# Side-chain requirements for a minibinder against a DUF6547 family protein

An acidic surface poses a particular problem for a binder. Carboxylates are costly to remove from water unless they gain polar partners, while any aromatic rings among them offer nonpolar surface to bury. The site considered here, on a DUF6547 family protein from Bacteroidota, mixes both kinds of group across its helices and loops.

Target sequence: MNDPLDKFGKLVVEKLRDKQIDAFQGLIKGKWRDKKSKELHAKLSKFTLNQKQVVADVLEEALENAMHDFLFAIQESNDLDDGLKVYMNGKNVAELSDGLHGEIFGEEGWVHRFSRHKSFYPDNNSNWIMKLFNNNK

The starting design is a 65-residue minibinder that meets the site with its second and third helices.

Starting sequence: LEEVLALLDQVPSQQTELYRRNLRQMIARVKSPEKRERLLAKHRRRAKKFIVLIREKQRREAERR

Predicted complex (target, then binder):
Amino acid sequence: MNDPLDKFGKLVVEKLRDKQIDAFQGLIKGKWRDKKSKELHAKLSKFTLNQKQVVADVLEEALENAMHDFLFAIQESNDLDDGLKVYMNGKNVAELSDGLHGEIFGEEGWVHRFSRHKSFYPDNNSNWIMKLFNNNK
Amino acid sequence: LEEVLALLDQVPSQQTELYRRNLRQMIARVKSPEKRERLLAKHRRRAKKFIVLIREKQRREAERR
């Protein structure tokens, strides 16, 4: 991967978004040992598949909104010469993009191109629940 | 400013609302009329691309339902 903008986008997707999807799956599996995670796991374990999918949808939307706002802030700081410039391999990513805050979206966007997860839930059927149960065994 | 905001209003969503709010706040910080006009020209182009992406997102979400 030689494109600095794509390299930055891959970093954002893999280290921020995909890690949160992994963390959510760990929460469903009961992987985390702290008190609050155990409480959330217990509550989620009582949810139906549809209710778990609603939670996943809300988390996905919240994460995308957070990414949008932060990417906009980077673009804004660059455009206003306001102190923050982000470089990948010597290239200013905000100058390589026609709006960082839009780069994650769409068929040509970072999420579709770089994510290990096509969505927070693999395919709108019960198979992802069975995969989680199998991994717990 | 209002022209670009009107573009974003064509596709109501959380993402376009966040963009509108960010744009208002950013432009309010720009004192030079010349710089403001240059930034608004950039955001007209950016917003046109953005609303296409959000329409596509909404269409895909509707198809999953």

All structures and effects described here come from computational prediction and assessment of the interface, not from measurement. Each variant is made from the working design, the best so far, and compared with it. Mutations always refer to the binder.

## 1. R29K

Exchanging arginine for lysine in helix 2, R29K leaves predicted binding essentially unchanged. R29 forms salt bridges with target E76 and D82, whereas lysine keeps only the one to E76. The bridge to D82 therefore seems dispensable. The starting sequence remains the working design.

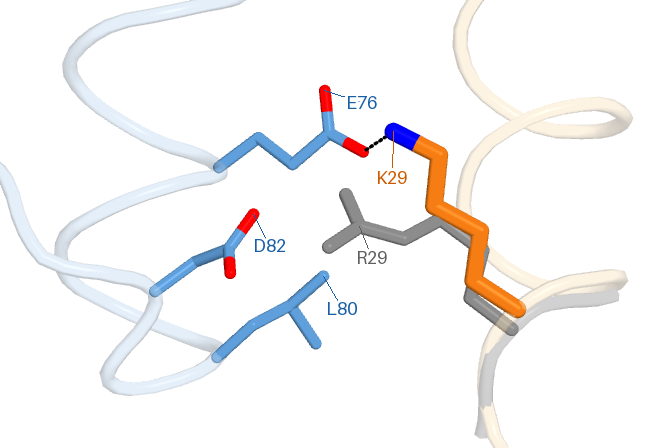
R29K, with the old side chain in gray, the new one in orange and target E76, L80 and D82 in blue. In every panel, a dashed line is a polar contact in that particular model; a bond that most other predictions lack is treated as absent in the text.

## 2. L23S

With L23S, also in helix 2, predicted binding stays about the same. Leucine and serine both merely graze target F72, suggesting a peripheral position. Binder M26 loses its contact with target L80 at no evident cost.

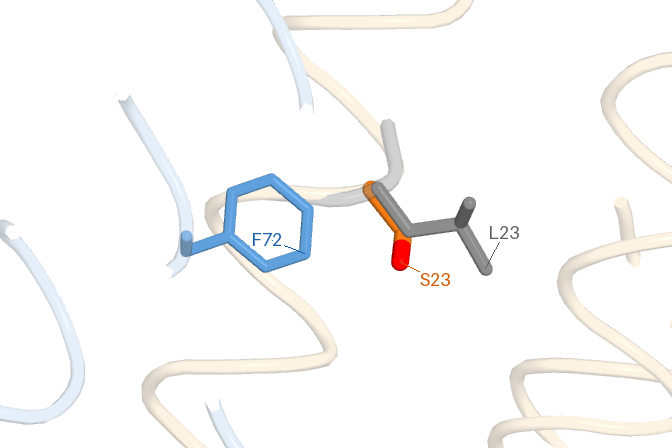
L23S beside target F72.

## 3. E56D

The helix 3 mutation E56D has no appreciable effect on predicted binding. E56 lies near the similarly charged target E107, and the shorter aspartate only brushes G106 and E107. Any relief of repulsion may be small, or offset by the loss of binder R46's salt bridge to target D98.

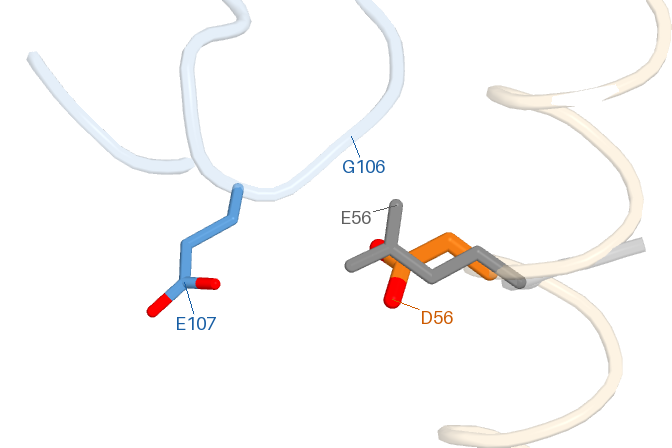
E56D with target G106 and E107.

## 4. K49E

K49E reverses a charge on helix 3, and predicted binding is unchanged. The salt bridge to target D98 disappears, and glutamate finds no stable partner. Nearby, binder K42 replaces R46 in pairing with target D79, so the helix's basic residues may be able to rearrange and compensate.

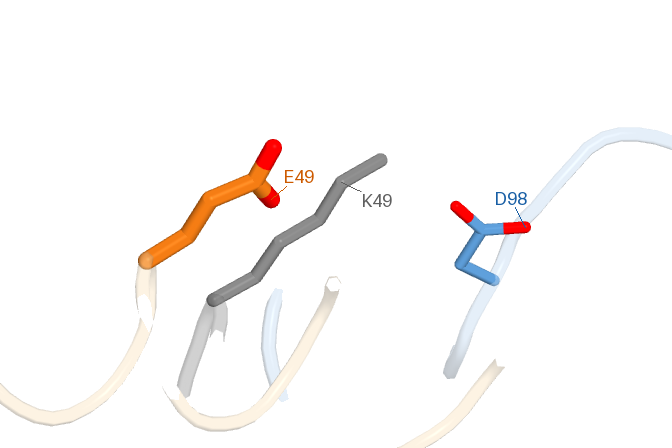
K49E beside target D98.

## 5. R45Q and K57P

Combining R45Q and K57P in helix 3 gives a poorer predicted binder. R45 had paired with target D98, while K57 had paired with target E61 and rested against F105. Neither replacement maintains a contact, and binder R46 also loses its bridge to D98. Lost charge pairing and proline's tendency to disrupt helices are both plausible causes, but the mutations' effects cannot be separated.

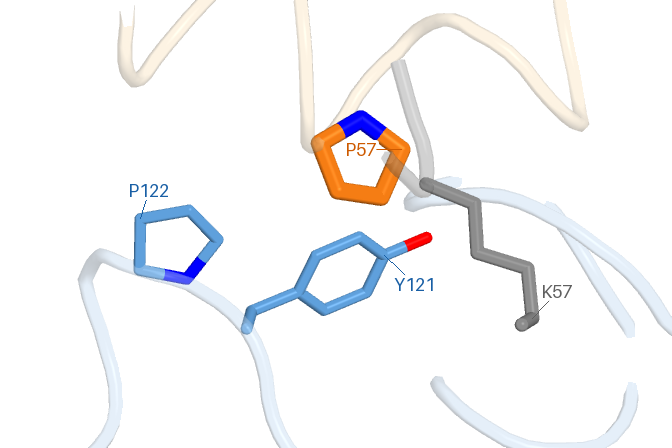
K57P, with the old binder laid onto the new pose and target Y121 and P122 drawn.

## 6. L18Y

Predicted binding is reduced by L18Y in helix 2. Leucine lies against target N65, H68 and D69, whereas tyrosine keeps N65 and D69 but loses H68. A compact aliphatic side chain may fit this stretch of target helix better than a long, rigid phenol.

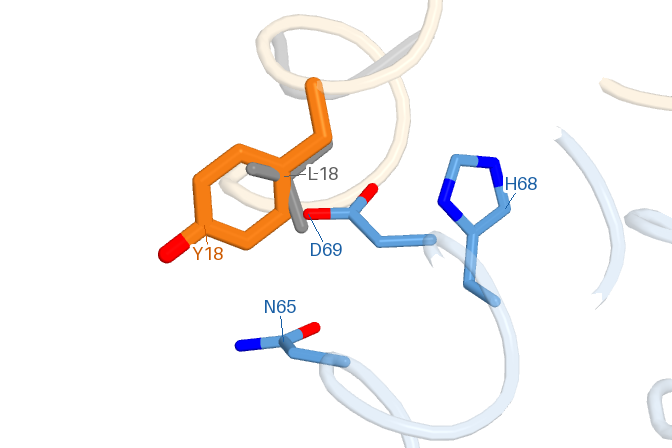
L18Y with target N65, H68 and D69.

## 7. K35H

The K35H variant, altered in helix 3, matches the working design in predicted binding. Histidine preserves lysine's contact with target L80 and adds a hydrogen bond to the backbone of D79, while binder R60 meets target E107. These additions bring no clear benefit, and the mutation is not kept.

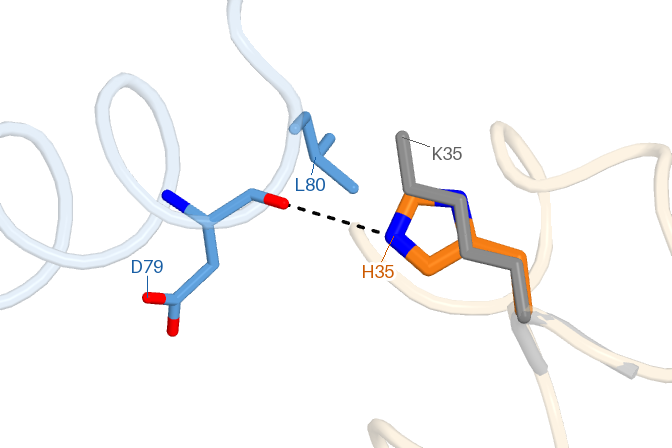
K35H near target D79 and L80.

## 8. Y19I

Y19I in helix 2 makes little difference to predicted binding. Isoleucine touches target H68, F72 and H101 as tyrosine does, but cannot hydrogen-bond to H101. Neighbouring binder residues adjust, with Q15 and N22 losing hydrogen bonds and L18 reaching target F72. Nonpolar contact at position 19 appears to matter more than the hydroxyl.

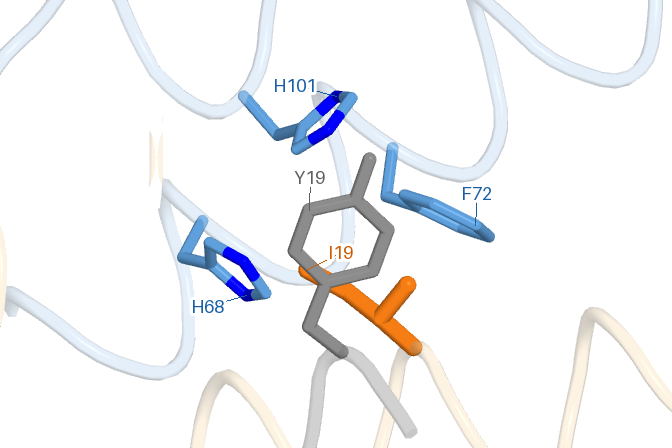
Y19I among target H68, F72 and H101.

## 9. L18E and R46E

When L18E in helix 2 accompanies R46E in helix 3, predicted binding is reduced. E18 gives up leucine's contacts with target N65 and H68 and places a negative charge beside D69. E46 loses arginine's salt bridges to target D79 and D98, touching only G99. Both add acid to an acidic region, a likely penalty, although neither is tested alone.

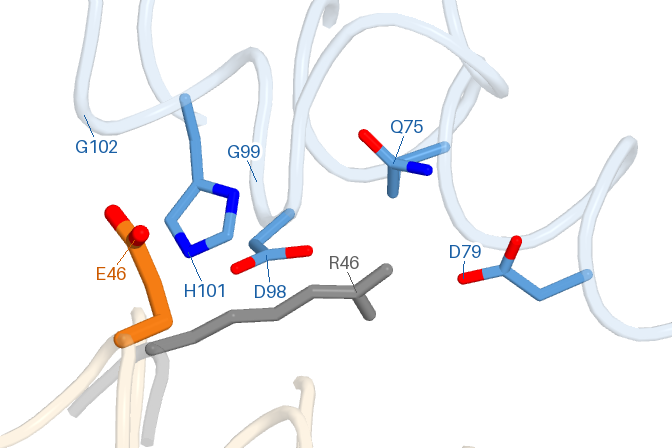
R46E with target Q75, D79, D98, G99, H101 and G102.

## 10. Y19W

Y19W yields a far poorer predicted binder. Tyrosine sits against target H68, F72 and H101, but with tryptophan the complex cannot be modelled reliably, so its contacts are unknown. Since isoleucine is tolerated, one reasonable inference is that the indole is too bulky for this space.

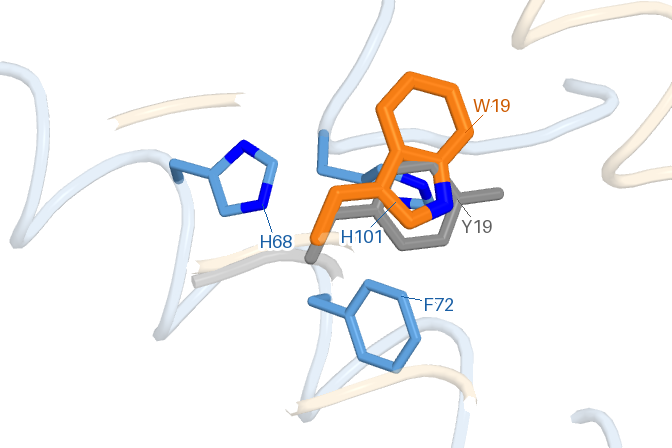
Y19W with target H68, F72 and H101.

## 11. K35V

Predicted binding is unaffected by K35V. Lysine's contact with target L80 is lost, and the short valine makes no lasting contact of its own. Together with the histidine variant, this suggests that position 35 contributes little.

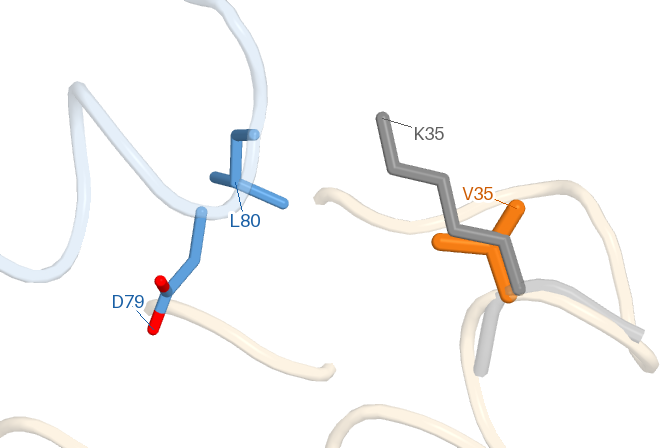
K35V with target D79 and L80.

## 12. M26E and R60F

With M26E in helix 2 and R60F in helix 3, predicted binding is improved. R60 only skims target E107, whereas F60 lies against target Y121 and P122, whose rings suit an aromatic partner. E26 retains methionine's contacts with target E76 and L80, loses F72, and brings its charge close to E76 and D79.

The new aromatic contact may outweigh that repulsion, but no variant isolates either mutation. Both are carried into the working design.

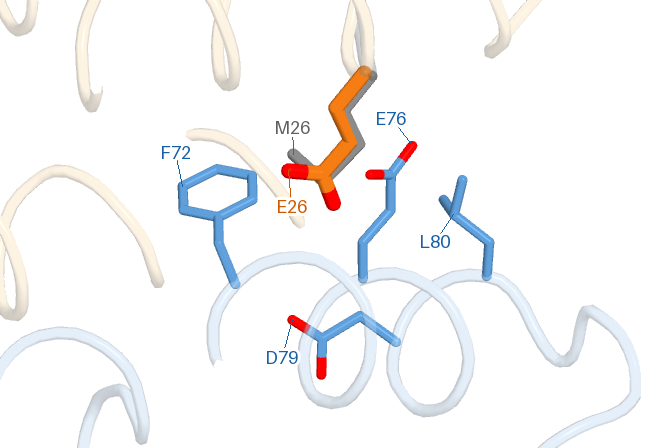
M26E with target F72, E76, D79 and L80.

## 13. I54A

Shortening a helix 3 side chain through I54A makes a poorer predicted binder than the new working design. Isoleucine contacts target F105, which alanine does not reach. Binder F50 also loses F105, and F60 loses target Y121, so I54 probably supports nonpolar packing beyond its own contact.

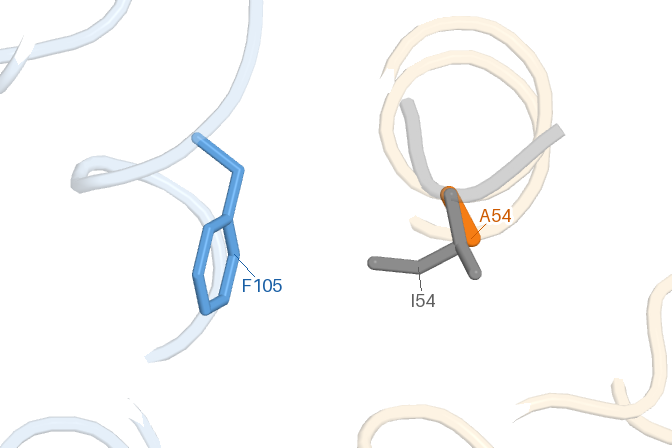
I54A beside target F105.

## 14. L23K and F50H

Pairing L23K in helix 2 with F50H in helix 3 greatly reduces predicted binding. No dependable arrangement of the complex emerges. Beforehand, L23 scarcely reaches target F72, while F50 nestles among target H68, H101, G102 and F105. A smaller, more polar ring at position 50 is the likelier cause, although tolerance of serine at position 23 does not establish tolerance of lysine.

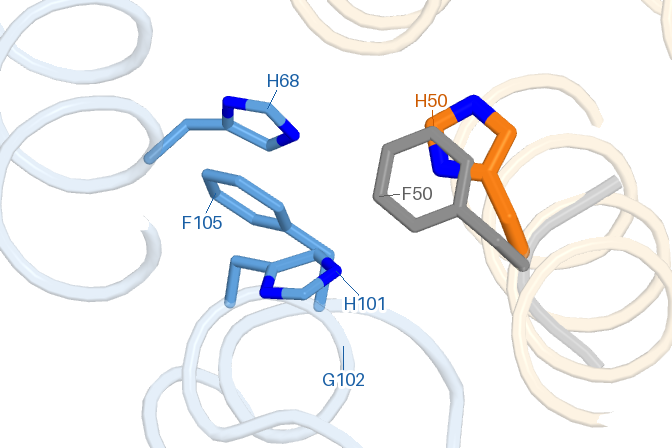
F50H with target H68, H101, G102 and F105.

## 15. N22S

After N22S in helix 2, predicted binding is much as before. Serine stays against target F72 but lacks asparagine's hydrogen bond to D69, which apparently adds little. The working design keeps asparagine.

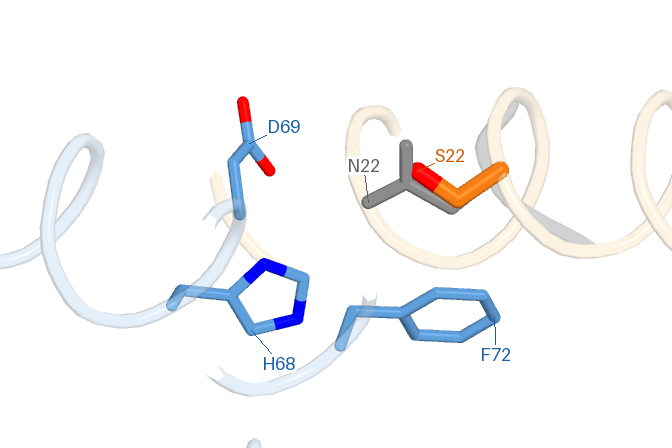
N22S near target H68, D69 and F72.

## 16. I54Y and R64N

The helix 3 mutations I54Y and R64N together produce a much poorer predicted binder. Tyrosine still touches target F105, but binder L53 loses that contact, and binder Q15 and K57 lose their polar links to target E61. N64 also gives up arginine's contact with target F120. The larger residue at position 54 may displace its neighbours, though R64N could share responsibility.

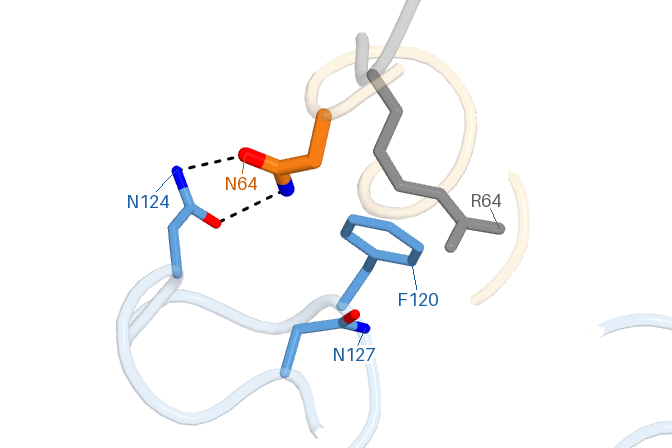
R64N with target F120, N124 and N127.

## 17. L53R

L53R in helix 3 gives a better predicted binder. Leucine offers only nonpolar contact with target F105. Arginine keeps this, adds a hydrogen bond to the F105 backbone and forms a salt bridge with target E103. Its aliphatic stem seems to stand in for leucine while its guanidinium serves the adjacent polar groups. The mutation joins the working design.

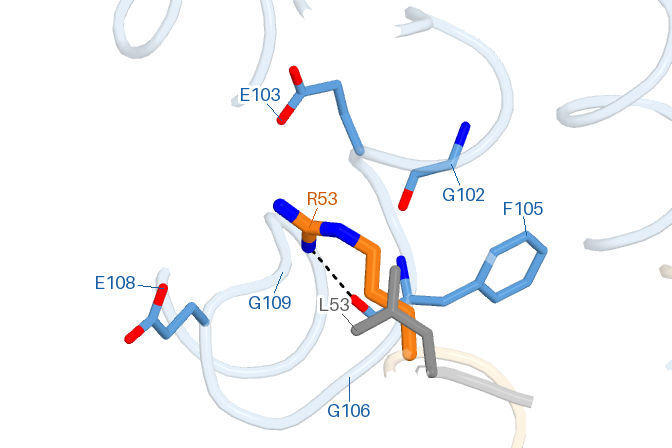
L53R with target G102, E103, F105, G106, E108 and G109.

## 18. N22D

N22D reduces predicted binding. Aspartate remains against target F72, but the hydrogen bond to D69 gives way to a close approach of like charges, and binder L18 loses contact with D69. Because serine drops the same hydrogen bond without penalty, repulsion is the more convincing explanation. The mutation is discarded.

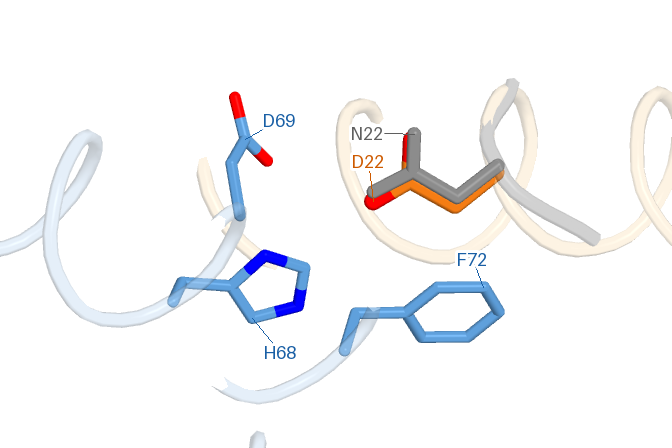
N22D near target H68, D69 and F72.

## The resulting design and what the site favors

The best design overall carries M26E, L53R and R60F, and is a far better predicted binder than the starting sequence.

Final sequence: LEEVLALLDQVPSQQTELYRRNLRQEIARVKSPEKRERLLAKHRRRAKKFIVRIREKQRFEAERR

Its interface is modelled with confidence. However, F60's contacts with target Y121 and P122 do not persist in this model, so the contacts leave the gain from M26E and R60F partly unexplained.

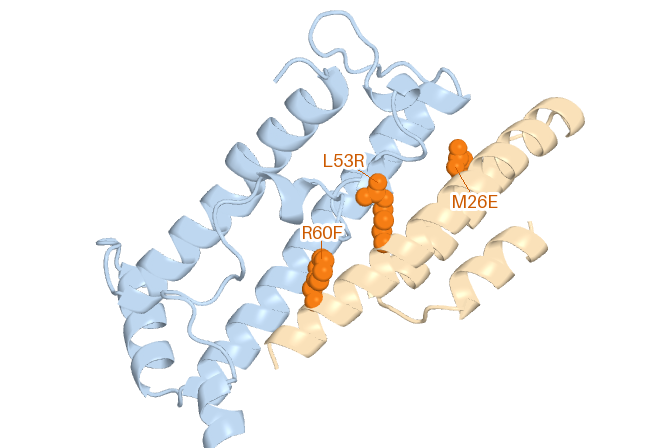
The final complex, with the target in pale blue, the binder in pale orange and side chains that differ from the start as orange spheres.

The predictions favor a closely fitted nonpolar centre, with binder positions 18, 19, 50 and 54 covering the target surface around H68, F72, H101 and F105. Leucine suits position 18, tyrosine or isoleucine suits 19, and isoleucine suits 54. Phenylalanine is probably needed at 50, though that evidence comes from a double mutation.

Around this centre, the predictions favor long basic side chains that reach target carboxylates. The clearest case is binder R53, which combines packing, charge pairing and a backbone hydrogen bond. Paired mutations also support keeping R45, R46 and K57, and adopting E26 with F60. Positions 23, 29, 35, 49 and 56 tolerate the single substitutions tried, while 22 accepts a small, neutral polar residue.

The changes predicted to be worth avoiding are tyrosine at 18, tryptophan at 19, alanine at 54 and an acid facing target D69, and probably also tyrosine at 54, glutamate at 46 and proline within helix 3. Negative charge is acceptable at 26 and 49, so even on this acidic target its predicted cost depends on where it sits.